Q: What chemical problem does this site pose?

A: The target, a 4-oxalocrotonate tautomerase-like domain-containing protein from Piscirickettsiaceae, presents helices and loops rich in aspartate and glutamine. A binder must replace the water around those polar groups with suitable partners. All structures and outcomes here are computed predictions, not assay measurements.

Q: We start from a nanobody, with both chains numbered sequentially.

Target: MPLIQITLPETALDESQQAQLAQQATDILLSLEGMATNPKARRLTWTYFQTHPKNAFYIGGEGNQPHPHYRVDVTVFAKTLTAEKKGALTRQLTDAVLDIEGSDHNMLNAARIWVMIHEIEEGNWGGAGQIYSMENLRKLLS

Nanobody: EVQLVESGGGVVQPGGSLRLSCVASRIIYKLDYAAWYRQTPGNQRDWLATIFINGRTSYADSVKGRFTVSRDNAKNTVYLQMNSLRPEDTALYYCRDLERSYWGQGTLVTVSS

Computed backbone of the complex, before any changes:
Amino acid sequence: MPLIQITLPETALDESQQAQLAQQATDILLSLEGMATNPKARRLTWTYFQTHPKNAFYIGGEGNQPHPHYRVDVTVFAKTLTAEKKGALTRQLTDAVLDIEGSDHNMLNAARIWVMIHEIEEGNWGGAGQIYSMENLRKLLS
Amino acid sequence: EVQLVESGGGVVQPGGSLRLSCVASRIIYKLDYAAWYRQTPGNQRDWLATIFINGRTSYADSVKGRFTVSRDNAKNTVYLQMNSLRPEDTALYYCRDLERSYWGQGTLVTVSS
Repeated sequence: MPLIQITLPETALDESQQAQLAQQATDILLSLEGMATNPKARRLTWTYFQTHPKNAFYIGGEGNQPHPHYRVDVTVFAKTLTAEKKGALTRQLTDAVLDIEGSDHNMLNAARIWVMIHEIEEGNWGGAGQIYSMENLRKLLS
Repeated sequence: EVQLVESGGGVVQPGGSLRLSCVASRIIYKLDYAAWYRQTPGNQRDWLATIFINGRTSYADSVKGRFTVSRDNAKNTVYLQMNSLRPEDTALYYCRDLERSYWGQGTLVTVSS
């Protein structure tokens, strides 16, 4: 049910690194949702990697940046994460990207990762041709 | 206030094995989402392995197949089993609590003949 979209330069992570990051991001998010050991919840956790050419990224209007920057978009149902858990999600996803990338955990490197959290109100998330409700999801995940 | 203590480092010959341990200084502090890193002088810390709350593990390519991270919840301890050690594995090894972002002090591993 959560969606994770990771936007990065096409050469930032190889296939093995992307697979590791997808696994870690899934484990992080499910742990914070209280579903770390639920295989049904894991099957409803999607991760996309959305690569861009290096010449498609600018900071302050300047291209040709020497270090990759990552945008991590996490989409969840509203009221599933507290403010504290959103903070933990942000820190843990940032650490996971830096670990996989092979970079030290310092503020300069951490600043290259943005984590954006998108909350979908009940009634606005469809799947399998139907609107997922919290009631239907509880039944599906139990 | 809470400290992670690594132990088990030492001098070994190439091809040898060591097991590192990481324990939190307070018994009520759960160390269940943790990672291992290593650092050589003048270089950054390199990530090696992670163990998640659910017991899943993840490894850097450089150590996959040789190193195993594990956890003993009853002892509140996270381990790194290092096999087939090479001189390149000589480093200061750190444990980190990934839930709380605490680092340990490190334990030195030297692989030399």

In the first round, S58D changes a CDR2 serine that hydrogen-bonds to target Gln24. Is predicted binding enhanced?

A: No, it is greatly diminished, and no reliable pose emerges. The cause is unclear, and the starting design stays.

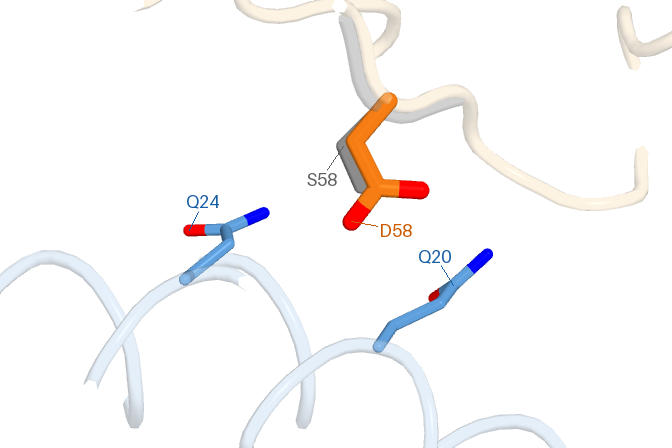
S58D on the earlier pose near target Gln20 and Gln24, with the old side chain gray, the new orange and target residues blue. The close-ups each come from a single predicted structure, whose polar contacts are dashed; a bond that most other predictions lack is treated as absent in the text.

Q: Binder Leu98, in CDR3, only grazes target Gln92. Would L98R be worth keeping?

A: Yes, predicted binding improves, making it the running best. The arginine forms salt bridges with target Asp95 and Asp99 and hydrogen-bonds to the Gln92 backbone. Its long, positive side chain probably suits this acidic helix face.

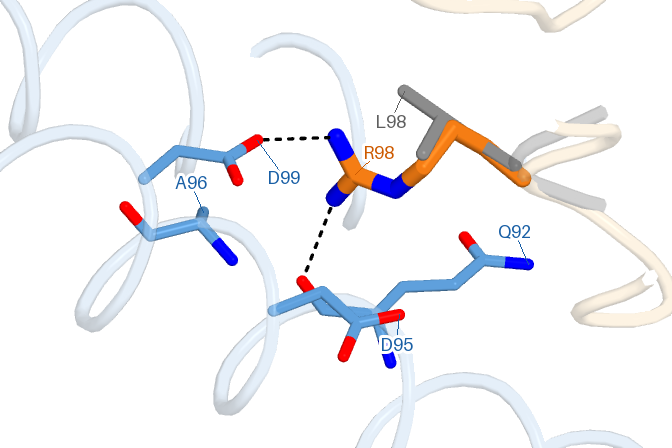
L98R with target Gln92, Asp95, Ala96 and Asp99.

Q: Binder Arg96, in CDR3, forms a salt bridge with target Asp95 and both packs against and hydrogen-bonds to His105. Does R96W improve on the running best?

A: No, predicted binding declines sharply, with no dependable pose. Tryptophan cannot supply the salt bridge, which may be why.

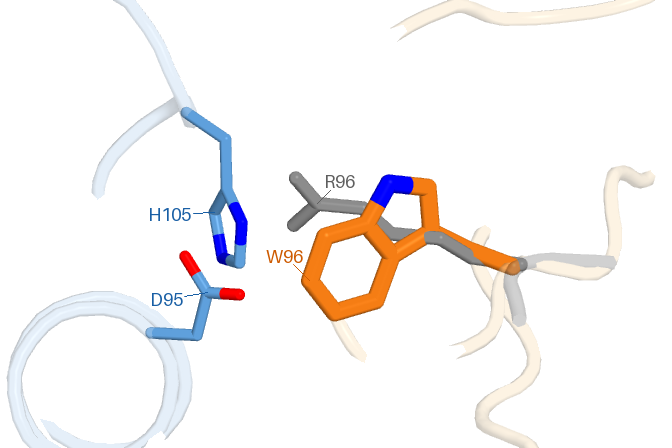
R96W on the earlier pose near target Asp95 and His105.

Q: Can R98W, replacing the arginine paired with target Asp95 and Asp99, be regarded as beneficial?

A: No, it is predicted to be highly detrimental. The ring lies against target Asp95, Ala96, Asp99 and His105, but the salt bridges vanish, as does the one from binder Arg45 to target Asp104. Packing apparently cannot replace charge pairing here.

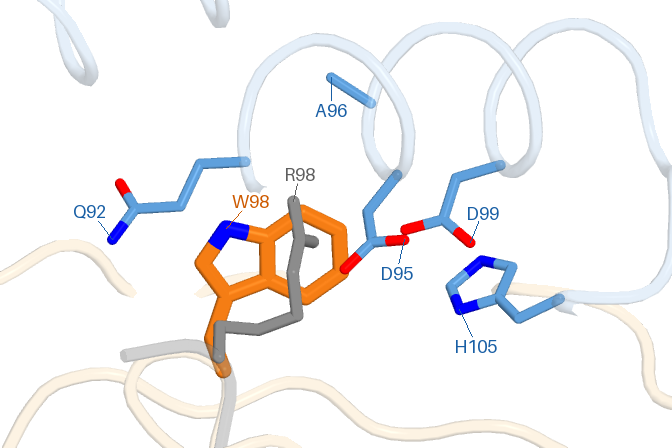
R98W with target Gln92, Asp95, Ala96, Asp99 and His105.

Q: Binder Asn54, in CDR2, hydrogen-bonds to target Asp27 and the Ala36 backbone. Would N54S make the binder better?

A: Probably, yes; it is predicted to be better and joins the running best. Serine keeps the Asp27 bond and rests against Ala36 but loses the backbone bond, while binder Gln44 gains one to the target Asp104 backbone. A smaller donor may fit more easily, though the contacts do not settle it.

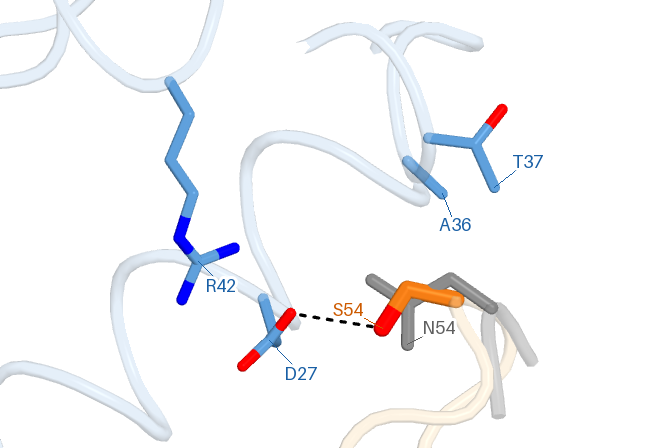
N54S with target Asp27, Ala36, Thr37 and Arg42.

Q: Binder Glu99, in CDR3, brushes target Arg91 and Gln92. Does E99W enhance predicted binding?

A: No, it is much diminished, without a trustworthy pose. Such light contacts explain little; the large ring may not fit.

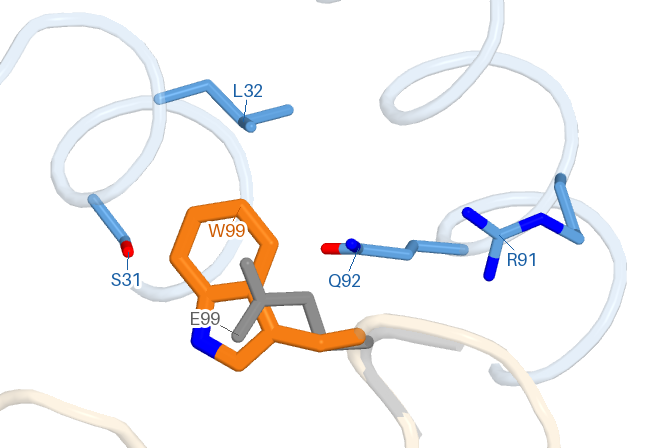
E99W on the earlier pose near target Ser31, Leu32, Arg91 and Gln92.

Q: Would R96F, replacing the binder's link to target Asp95 and His105, be worth keeping?

A: No, computed binding falls steeply. Phenylalanine hardly reaches either residue, and binder Arg98 stops packing against Asp95. A ring with no charge or donor seems ill suited.

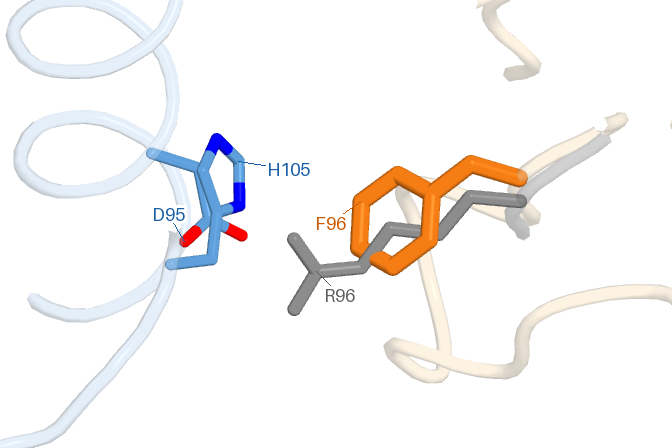
R96F with target Asp95 and His105.

Q: In the running best, binder Ser58 only skims target Gln20 and Gln24. Does S58R improve predicted binding?

A: No, it declines severely, and the pose is uncertain. Arginine may be too long to sit against this helix.

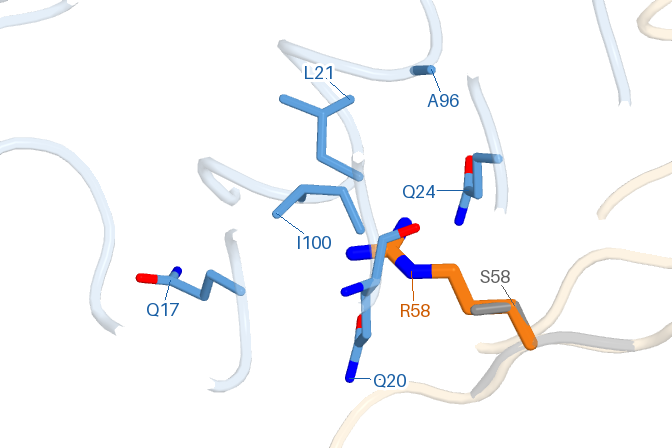
S58R on the earlier pose near target Gln20, Gln24 and their neighbours.

Q: Binder Phe52, in CDR2, lies against target Gln24 and Asp27. Is F52S beneficial?

A: No, it is predicted to be very detrimental, leaving no credible pose. Serine presumably cannot cover the helix surface as the ring does.

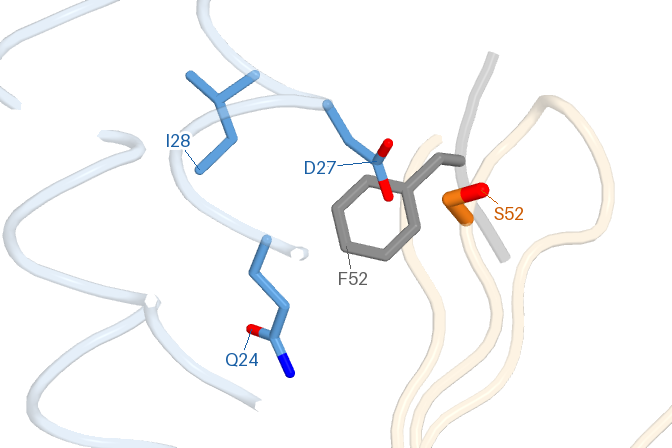
F52S with target Gln24, Asp27 and Ile28.

Q: Would R96S, a small polar replacement for the arginine contacting target Asp95 and His105, make the binder better?

A: Probably not; it looks far worse and yields no reliable pose. Serine lacks both the reach and the charge likely needed.

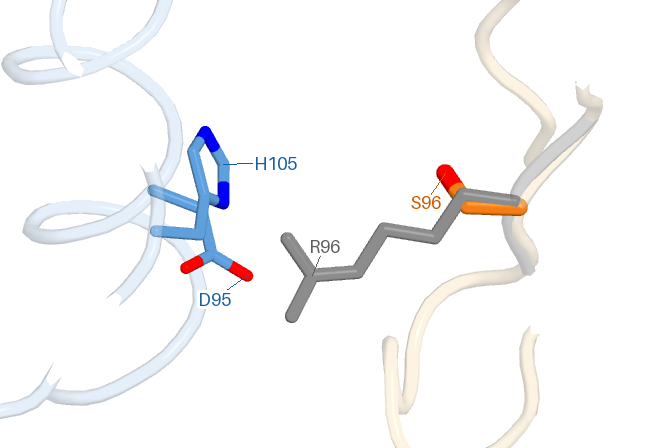
R96S on the earlier pose near target Asp95 and His105.

Q: S58D now comes with L98R and N54S in place, and the serine it replaces is only loosely touching target Gln20 and Gln24. Is predicted binding enhanced?

A: Yes, and this becomes the running best. Aspartate hydrogen-bonds to both glutamines, whose amides suit a carboxylate. Binder Ile53 gains packing against target Ala36, though binder Gln44 loses its bond to Asp104 and binder Trp47 its contact with Gln20. The same mutation fares badly in the starting design, so its value seems to depend on the earlier changes, perhaps because they steady the pose.

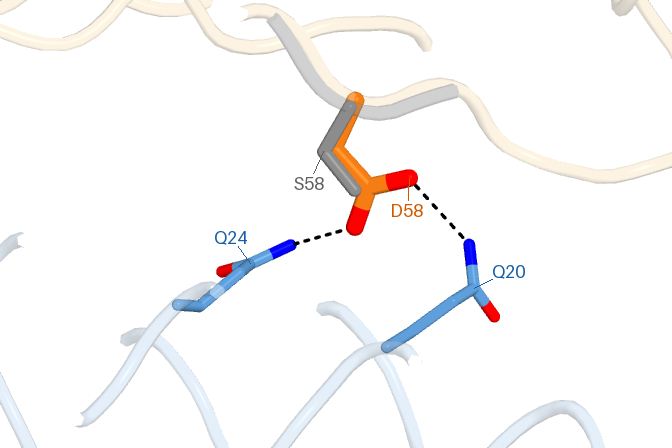
S58D with target Gln20 and Gln24.

Q: Would F52Y, adding a hydroxyl to the ring lying against target Gln24 and Asp27, be worth keeping?

A: No, predicted binding declines. Tyrosine keeps that packing and adds a hydrogen bond to Gln24, so the contacts do not explain the loss. Stripping water from the hydroxyl may cost more than the bond returns.

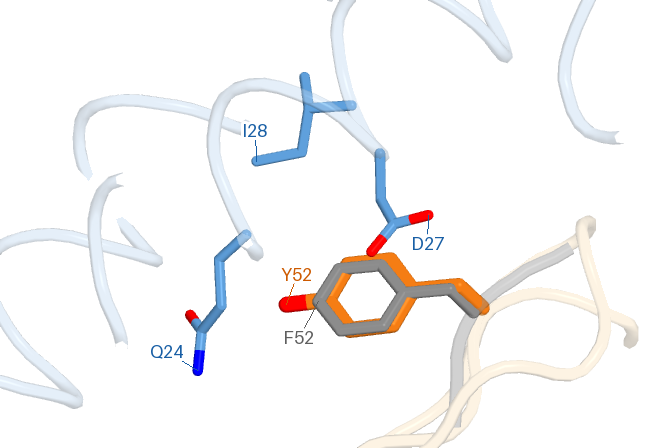
F52Y with target Gln24, Asp27 and Ile28.

Q: R96Q puts a neutral amide in place of the arginine holding target Asp95 and His105. Does it improve on the running best?

A: No, modelled binding drops heavily. Glutamine scarcely meets either residue, and binder Arg98 loses its bonds to target Asp95 and the Gln92 backbone. Arg96 probably supports its neighbour's contacts as well as making its own.

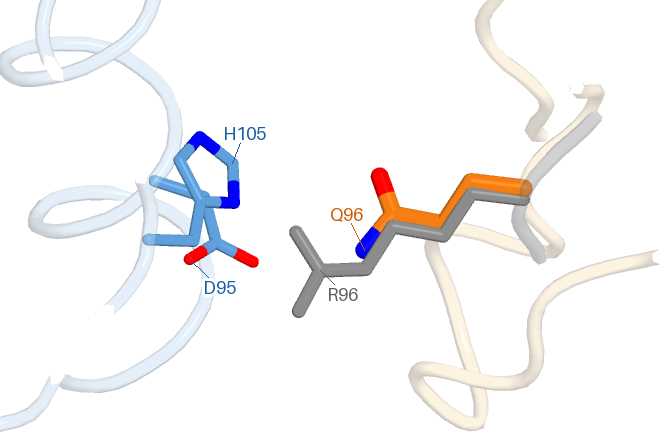
R96Q with target Asp95 and His105.

Q: Binder Arg98 bonds to target Asp95, Asp99 and the Gln92 backbone. Is R98K beneficial?

A: No, it is predicted to be inconsequential, so arginine stays. Lysine retains both salt bridges, although the Gln92 bond goes, along with binder Arg96's hydrogen bond to target His105. Positive charge appears to matter most here.

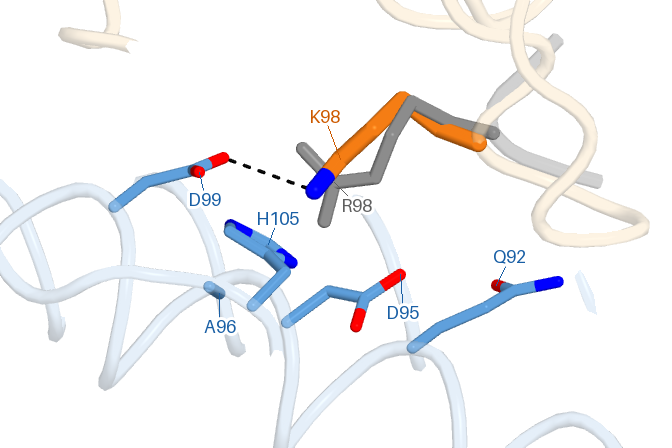
R98K with target Gln92, Asp95, Ala96, Asp99 and His105.

Q: Binder Asp58 hydrogen-bonds to target Gln20 and Gln24. Would D58H make the binder better?

A: Probably not; the prediction is worse. Histidine instead packs against target Gln23 and Gln24 and bonds to Asp27, while binder Ser54 loses its own Asp27 bond. The ring seems to give up the glutamine bonds only to compete for an occupied partner.

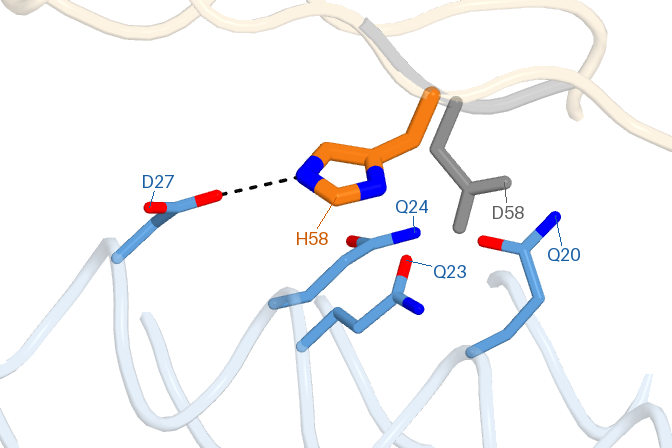
D58H with target Gln20, Gln23, Gln24 and Asp27.

Q: Binder Asp32, in CDR1, has no lasting target contact. Does D32N enhance predicted binding?

A: No, it is essentially unaltered, and the mutation is not kept. Asparagine also stays clear of the target, probably leaving the charge here unimportant.

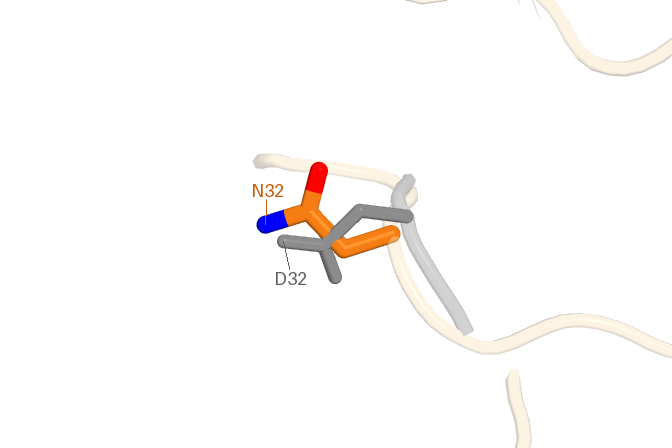
D32N, with no target residue near enough to draw.

Q: Which design is best overall?

A: The one carrying L98R, N54S and S58D, predicted to bind far better than the start, with a confidently modelled interface.

Its sequence: EVQLVESGGGVVQPGGSLRLSCVASRIIYKLDYAAWYRQTPGNQRDWLATIFISGRTDYADSVKGRFTVSRDNAKNTVYLQMNSLRPEDTALYYCRDRERSYWGQGTLVTVSS

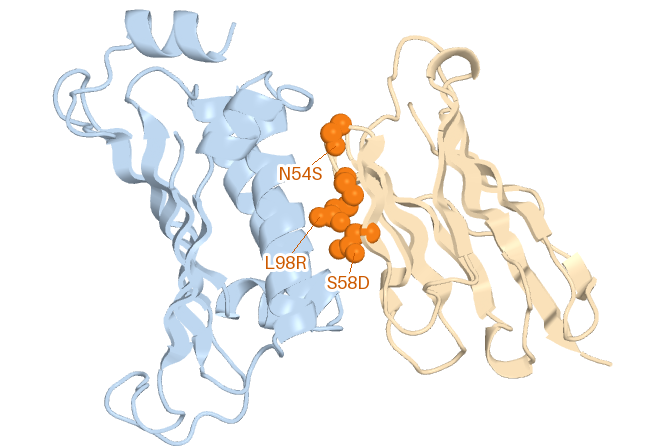
The final complex, with the target pale blue, the binder pale orange and the changed side chains as orange spheres.

Q: What does this target want from a binder?

A: The predictions favor positive charge in CDR3 facing target Asp95 and Asp99: arginine at binder position 96, which also engages target His105, and arginine or lysine at 98. In CDR2 they favor phenylalanine at 52 against target Gln24 and Asp27, a small donor such as serine at 54 for Asp27, and aspartate at 58 for Gln20 and Gln24, though that helps only with L98R and N54S already present. Framework Tyr37 and Arg45 also bond to target Asp99 and Asp104, but their importance is untested.

The predictions argue against neutral replacements at binder position 96, tryptophan at 98 or 99, serine or tyrosine at 52, and arginine or histidine at 58.